The target is the aminotransferase protein U homolog (nitrogen fixation protein NifU) from Metamycoplasma.

Target sequence: MNFYSNIEKQRIIFDAYENPKFKIKNDEDFKKTDKTLFEHSNVCVDDIKLNFLFDEKNTLKKVEYCAKGCSIFLSSVELMIQQILNKNKLEINEILNEYKTMIDTSTISQRGGEILGKLVVYQNVRVHLNRLECASIIFRLIKKAVSNE

Starting binder: GRREYRKLERLLKRVYRDVKRDMKRKGKISKKNREGLFQIMVQFQRVAEGGSRKLKRKAKRKVRRMVRRLKKLFPELKHLLDLIFFSVDMV

The predicted pose of the binder on its target:
């Protein structure tokens, strides 16, 4: 199932890479805390550190990150944050489950497309195993974030 | 077809020149020339959709050559330029 034309997919990824809204550009400006999350990939040589805040209703209110890596990785981080911000942990877990199914199987249901929004642009990353790994990093990171108490 | 391919060739030449100029003068690509790189992806798609398999293959080689040249000259642009490789290698 295709939710965007190829040109639309390219624009979505390009803009997420070029105009990130939640990225802290300079490493020295990122403030690590004891709640800061980290992920990396030896395969892609991608690295990220991420700060987040859930409110008392388990709604994700703030995310910021500092990261280096390939454009598939960096765009996926940005688009995931755009999709999960202001959602509660139950909604975020639904997004994570659909995202994982999509990147592992290259399939999306109509309902899955509604849940994933722009994230559907990564539907076919498994065709290239290094791209699959680059797209998987943010899944692992956000899974840790929603599993934290 | 052939008209869309010639448009791609002109666009490649212009964007290559303008990106080199930005990098030499400013050390970074202007917003205009970042959009120029995106337009190469769009124009390649038009050639691929409207042209023969032979013409698509020719267009792919031209785009890949320009990208490789810019990556060699300006390694700091690697990840931006790799979006173009991603685009032209999609099935």

All structures and outcomes described here are computed predictions, and none has been measured in the laboratory.

## Step 1: Position 45

The starting binder served as the first template. Gln45→Met changed a helix 2 residue that lay against the target's Ile7. Predicted affinity was about the same. Methionine also reached the target's Asn6 and Gln10, but binder Leu80 lost touch with target Glu18. The wider reach brought no net benefit, and the edit was not kept.

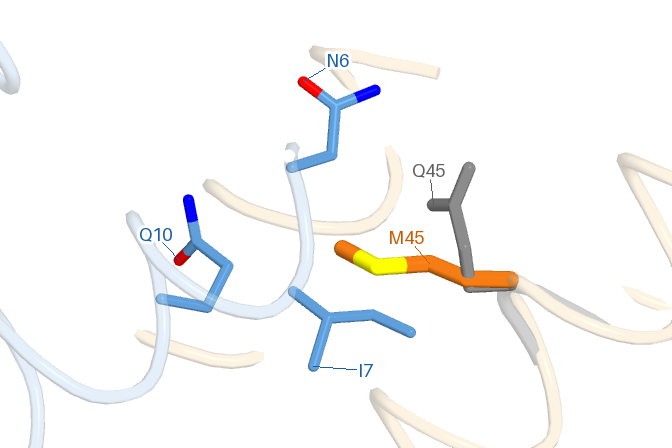
Gln45→Met, with the old side chain in gray, the new one in orange, and target Asn6, Ile7 and Gln10 in blue. Dashes in these pictures mark polar contacts in a single prediction; the description keeps to bonds found in a majority of the models.

## Step 2: Position 41

Met41→Glu put an acid on helix 2 where methionine had touched the target's Phe14. The result was a far worse predicted binder, with no reliable bound structure. A carboxylate probably paid too much to shed its water beside an aromatic ring. Met41 stayed.

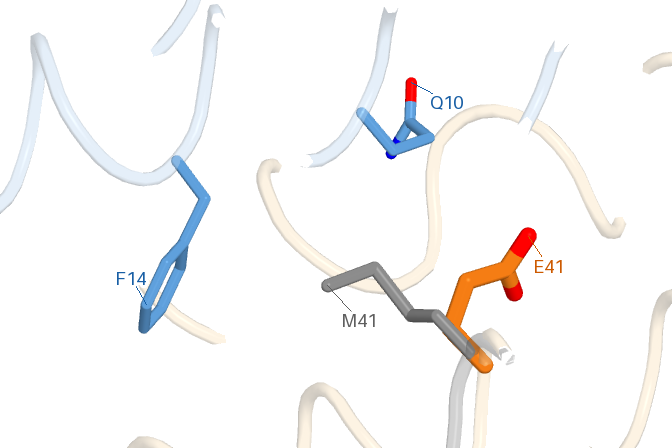
Met41→Glu beside target Gln10 and Phe14.

## Step 3: Positions 41 and 83

Met41→Arg/Leu83→Phe altered two neighbors of the target's Phe14; Leu83, on helix 4, also met target Tyr17 and Ser71. The model expected binding to fall sharply and could not place the binder convincingly. Either the new charge or the added bulk might have been responsible, and both edits were dropped.

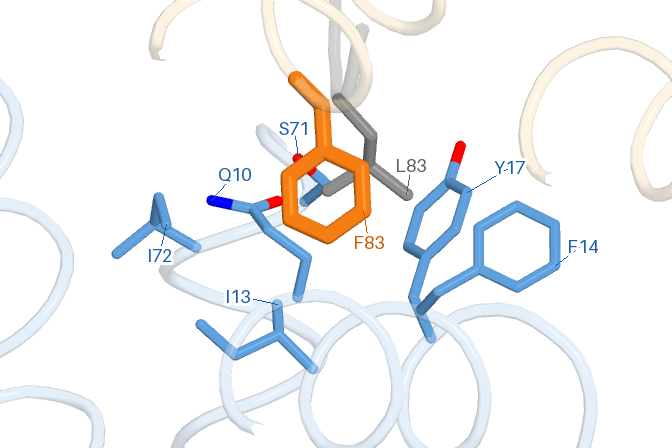
Leu83→Phe among target Gln10, Ile13, Phe14, Tyr17, Ser71 and Ile72.

## Step 4: Position 83

Leu83→Lys replaced the leucine lying against target Phe14, Tyr17 and Ser71. Computed affinity was roughly maintained. The binder shifted, with Lys83 leaving Phe14, keeping the other two partners and making a backbone hydrogen bond to Tyr17. Binder Ile84 picked up Phe14, while His79 lost target Tyr17 and Gly69. Lysine's flexibility presumably allowed this rearrangement. The template was unchanged.

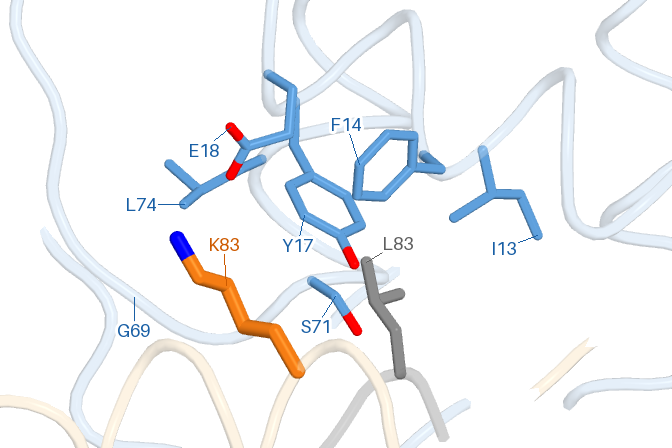
Leu83→Lys with nearby target residues, including Phe14, Tyr17, Gly69 and Ser71.

## Step 5: Position 38

Phe38→Val removed a helix 2 ring that spanned the target's Gln10, Arg11 and Phe14. This made a much poorer binder in the model, without a trustworthy docking arrangement. Valine was probably too short to cover that stretch of target helix, and the template kept its phenylalanine.

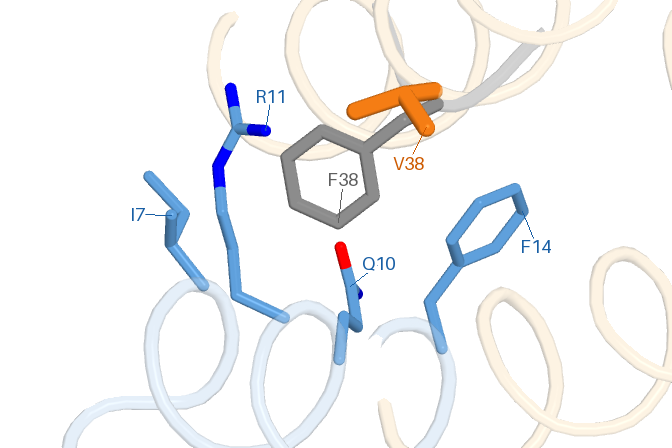
Phe38→Val facing target Ile7, Gln10, Arg11 and Phe14.

## Step 6: Position 35

Glu35→Phe exchanged the salt-bridge partner of the target's Arg11 for an aromatic ring. Binding was expected to fall. Phe35 found no stable partner, and although binder Gln45 gained target Asn6, Leu80 slipped away from target Phe14 and Glu18. The uncompensated loss of the charge pair was the likely cost, so Glu35 remained.

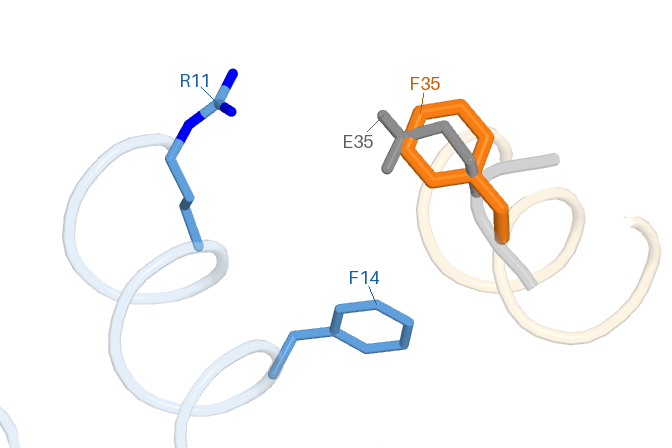
Glu35→Phe near target Arg11 and Phe14.

## Step 7: Positions 38 and 83

Phe38→Tyr/Leu83→His added polar groups at two binder positions, the first contacting target Gln10, Arg11 and Phe14, the second Phe14, Tyr17 and Ser71. Predicted affinity worsened greatly, and no dependable complex emerged. Burying polar atoms without partners could explain this, though neither edit was tried alone. The pair was discarded.

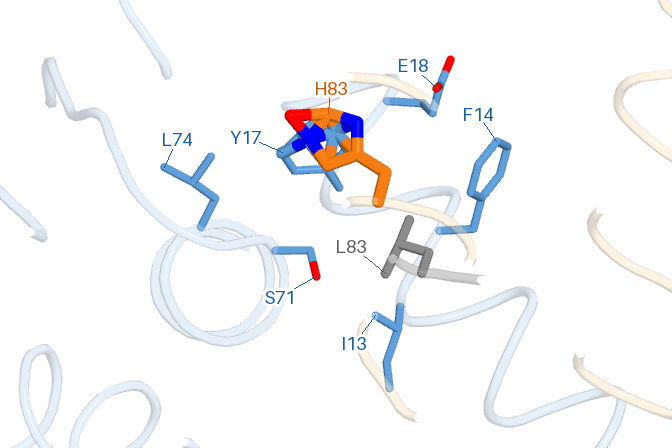
Leu83→His among target Ile13, Phe14, Tyr17, Glu18, Ser71 and Leu74.

## Step 8: Positions 38 and 80

Phe38→Lys/Leu80→Gly replaced the ring over target Gln10, Arg11 and Phe14, along with a helix 4 leucine touching target Phe14, Tyr17 and Glu18. The modelled binder was far worse, and its placement uncertain. Both edits removed nonpolar surface, and glycine may also have loosened the helix. Neither was retained.

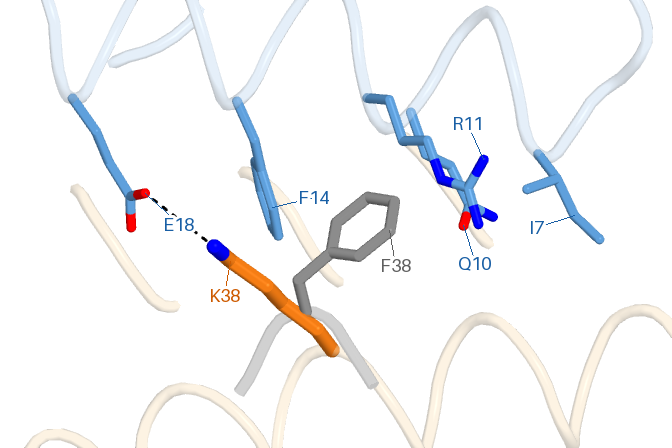
Phe38→Lys opposite target Ile7, Gln10, Arg11, Phe14 and Glu18.

## Step 9: Positions 80 and 87

Leu80→Val/Ser87→Asn shortened the leucine beside target Phe14, Tyr17 and Glu18 and enlarged a serine hydrogen-bonded to target Gln10. The model expected a steep fall in binding and offered no credible complex to explain it. Valine and asparagine are both poor helix formers, so helix 4 may have suffered. The template stood.

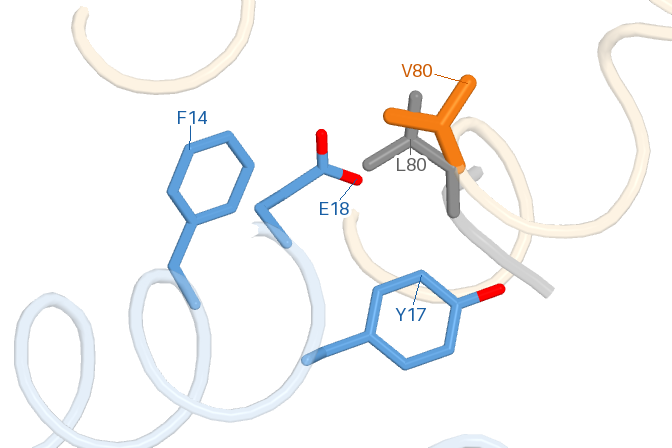
Leu80→Val beside target Phe14, Tyr17 and Glu18.

## Step 10: Position 86

Phe86→Tyr added a hydroxyl to the helix 4 ring resting on the target's Ile72 and Arg131. Predicted affinity improved, and this design became the template. Tyrosine kept the same partners, while binder Gln45 gained target Asn6. The contacts hardly explain the gain, though a more polar ring might suit the neighboring arginine.

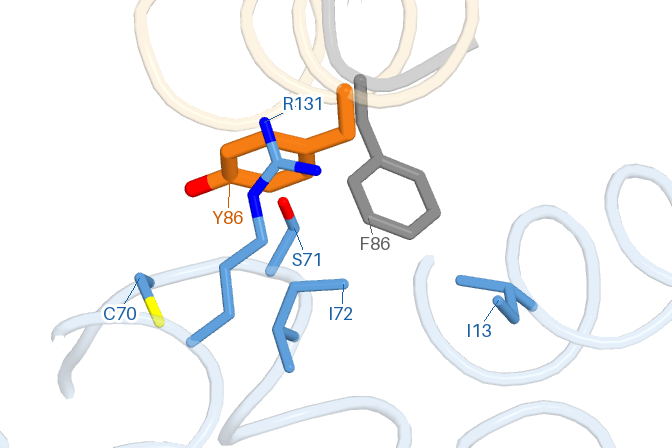
Phe86→Tyr with target Ile13, Cys70, Ser71, Ile72 and Arg131.

## Step 11: Position 45

Gln45→Asn shortened the side chain that now touched target Asn6 and Ile7. There was little change in computed binding. Asparagine kept Ile7, gave up Asn6 and formed a hydrogen bond to target Gln10, apparently an even trade. The template retained glutamine.

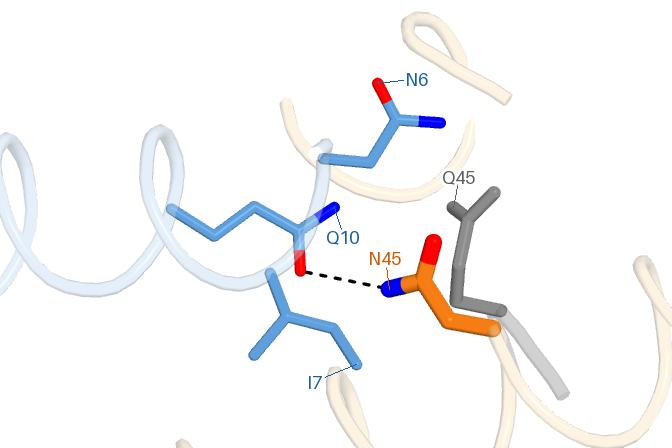
Gln45→Asn next to target Asn6, Ile7 and Gln10.

## Step 12: Positions 83 and 87

Leu83→Phe/Ser87→Thr enlarged both the leucine against target Phe14, Tyr17 and Ser71 and the serine bonded to target Gln10. Binding was expected to drop heavily. Phe83 traded Tyr17 for target Ile13, Thr87 touched Gln10 without the hydrogen bond, and binder Asp89 lost a salt bridge to target Arg131. The extra bulk may have unseated helix 4, and the pair was set aside.

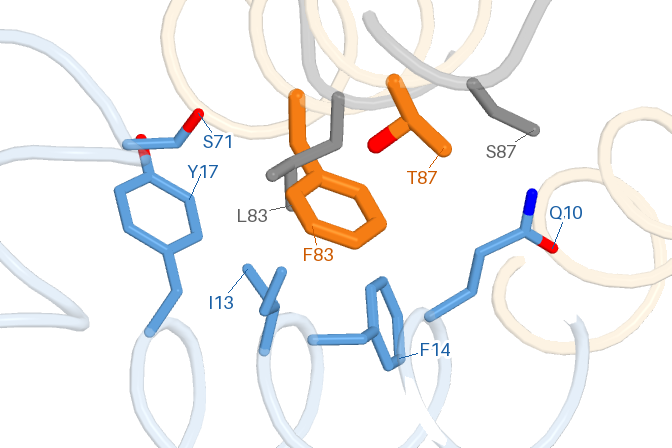
Leu83→Phe/Ser87→Thr against target Gln10, Ile13, Phe14, Tyr17 and Ser71.

## Step 13: Positions 41 and 45

Met41→Ile/Gln45→Asn changed successive turns of helix 2, where methionine met target Phe14 and glutamine met target Asn6 and Ile7. Predicted affinity improved greatly, and both edits joined Tyr86 in the template.

Ile41 settled against the target's Gln10 and Asn45 hydrogen-bonded to it, while binder Ser87 now bonded to Gln10 through its backbone instead of its side chain. Binder Phe38 gained target Ile7 and Asp89 a hydrogen bond to target His128, although Leu80 lost Phe14. Since Asn45 alone had changed little, isoleucine probably made the difference, by itself or together with Asn45, perhaps because its compact shape let the helices seat better.

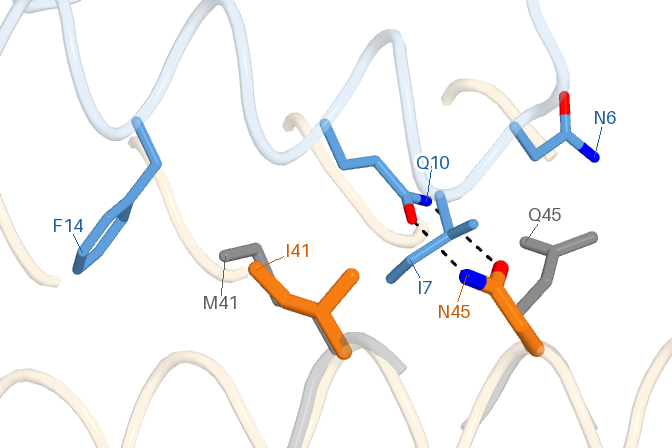
Met41→Ile/Gln45→Asn with target Asn6, Ile7, Gln10 and Phe14.

## Step 14: Position 83

Leu83→Phe was made alone, at the leucine still contacting target Phe14, Tyr17 and Ser71. It gave a far weaker predicted binder and was rejected. The ring reached target Gln10 and Ile13 but left Tyr17. Among other shifts, binder Arg34, Phe38 and His79 lost packing against target Glu18, Ile7 and Cys70, respectively. A rigid ring here seemed to disturb the fit of both helices.

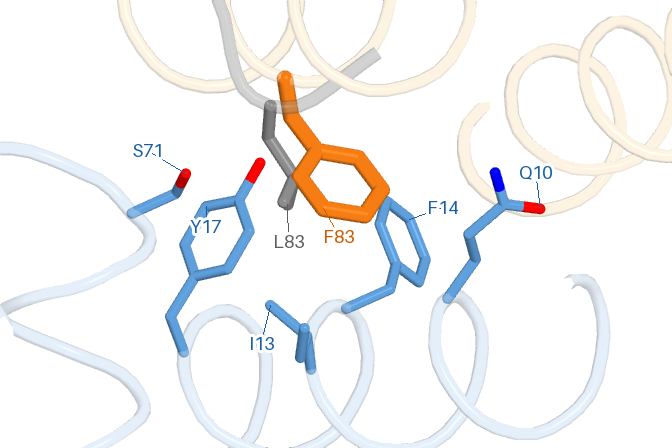
Leu83→Phe amid target Gln10, Ile13, Phe14, Tyr17 and Ser71.

## Step 15: Position 87

Ser87→Leu put a larger, nonpolar side chain where serine had contacted only the target's Gln10. The model expected binding to rise, and the edit entered the template. Leucine preserved the packing and backbone hydrogen bond with Gln10 and extended to target Ile13 and Phe14; binder Met90 also gained Ile13. Leucine probably covered a hydrophobic patch that serine could not reach.

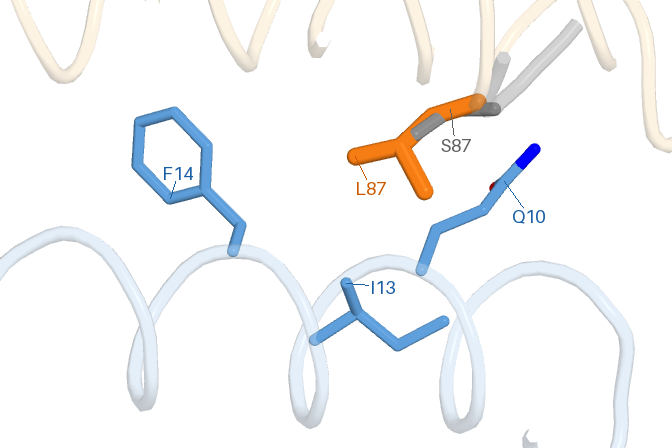
Ser87→Leu beside target Gln10, Ile13 and Phe14.

## Step 16: Position 89

Asp89→Phe replaced an acid that by now only grazed the target's His128. Modelled affinity was essentially maintained. The ring did lie against the histidine, but that contact was perhaps too peripheral to matter. Asp89 stayed.

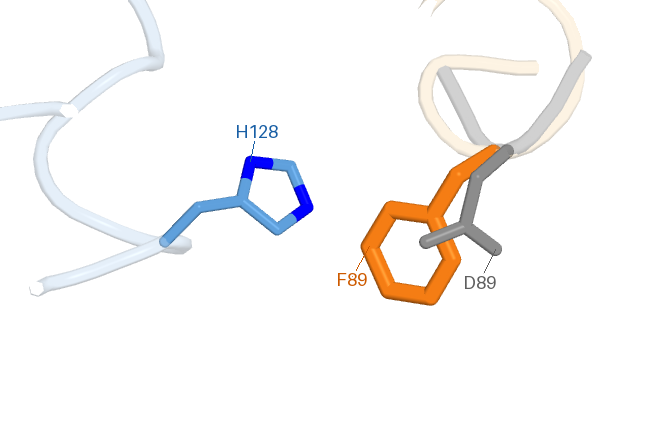
Asp89→Phe near target His128.

## Step 17: Position 80

Leu80→Ile moved the branch point of a side chain whose remaining partner was target Tyr17. Predicted binding showed no real change. Isoleucine made the same contact, suggesting that exact shape mattered little here. The edit was not carried forward.

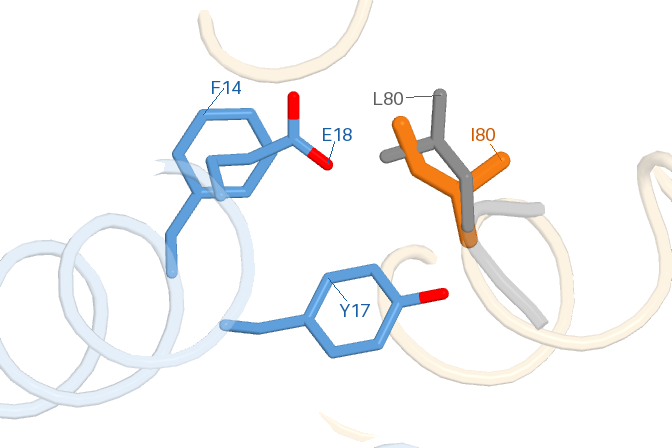
Leu80→Ile alongside target Phe14, Tyr17 and Glu18.

## Step 18: Position 80

Leu80→Tyr substituted an aromatic ring for that same leucine on target Tyr17. Binding was expected to hold. Tyrosine touched target Phe14, Tyr17 and Glu18 and hydrogen-bonded to Glu18, while binder Tyr86 gained target His128. The cost of stripping water from the polar groups may have offset these additions. The template kept leucine.

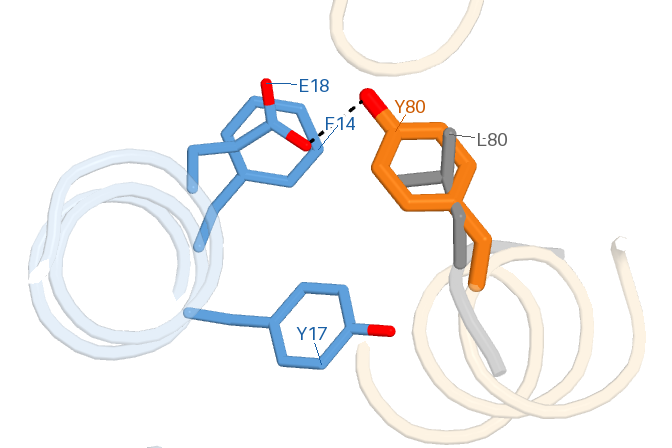
Leu80→Tyr with target Phe14, Tyr17 and Glu18.

## Step 19: Position 83

Leu83→Phe, now with binder Leu87 one turn away, again replaced the leucine on target Phe14, Tyr17 and Ser71. Computed affinity worsened greatly, and the edit was dropped. The ring kept all those partners and added target Ile13, but binder Leu80 lost Tyr17. The contacts alone do not explain so large a loss; crowding is a plausible cause.

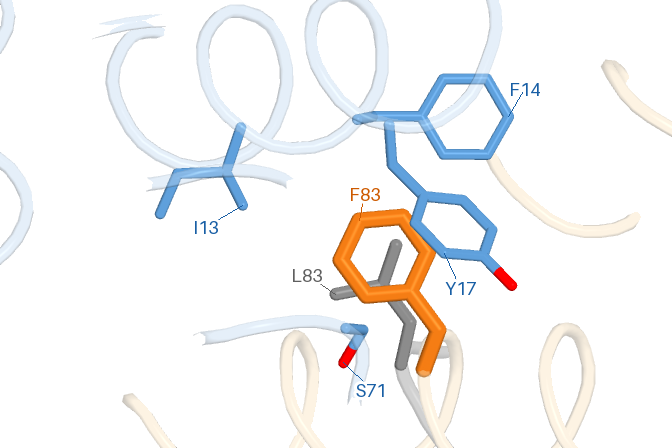
Leu83→Phe facing target Ile13, Phe14, Tyr17 and Ser71.

## The final design and the target's preferences

The best design carried Met41→Ile/Gln45→Asn/Phe86→Tyr/Ser87→Leu. It was predicted to bind far better than the starting binder, with a confidently modelled interface.

Final binder: GRREYRKLERLLKRVYRDVKRDMKRKGKISKKNREGLFQIIVQFNRVAEGGSRKLKRKAKRKVRRMVRRLKKLFPELKHLLDLIFYLVDMV

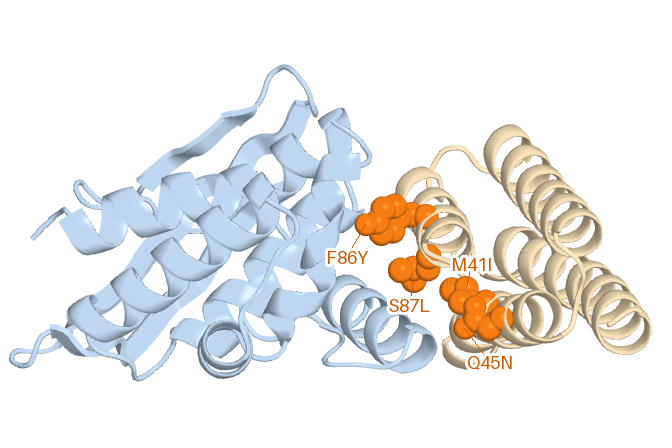
The final complex, with the target in pale blue, the binder in pale orange, and side chains that differ from the start as orange spheres.

The predictions favored a binder whose helices 2 and 4 fitted closely around the target's Gln10, Phe14 and Tyr17. On helix 2, that meant an aromatic ring at 38, a compact hydrophobic residue at 41 paired with asparagine at 45, and an acid at 35 for target Arg11. Binder Arg34 also formed a salt bridge with target Glu18, though it was never varied. On helix 4, they favored leucine at 83, tyrosine at 86 against target Ile72 and Arg131, and leucine at 87 over target Ile13 and Phe14.

The model disfavored phenylalanine at binder position 83, although flexible lysine was tolerated there. It also disfavored an acid at 41, valine at 38 and loss of the salt bridge at 35. Larger rings at 80 and 89 added contacts without improving predicted binding, so a good fit in the center appeared to count for more than extra contact at the edges.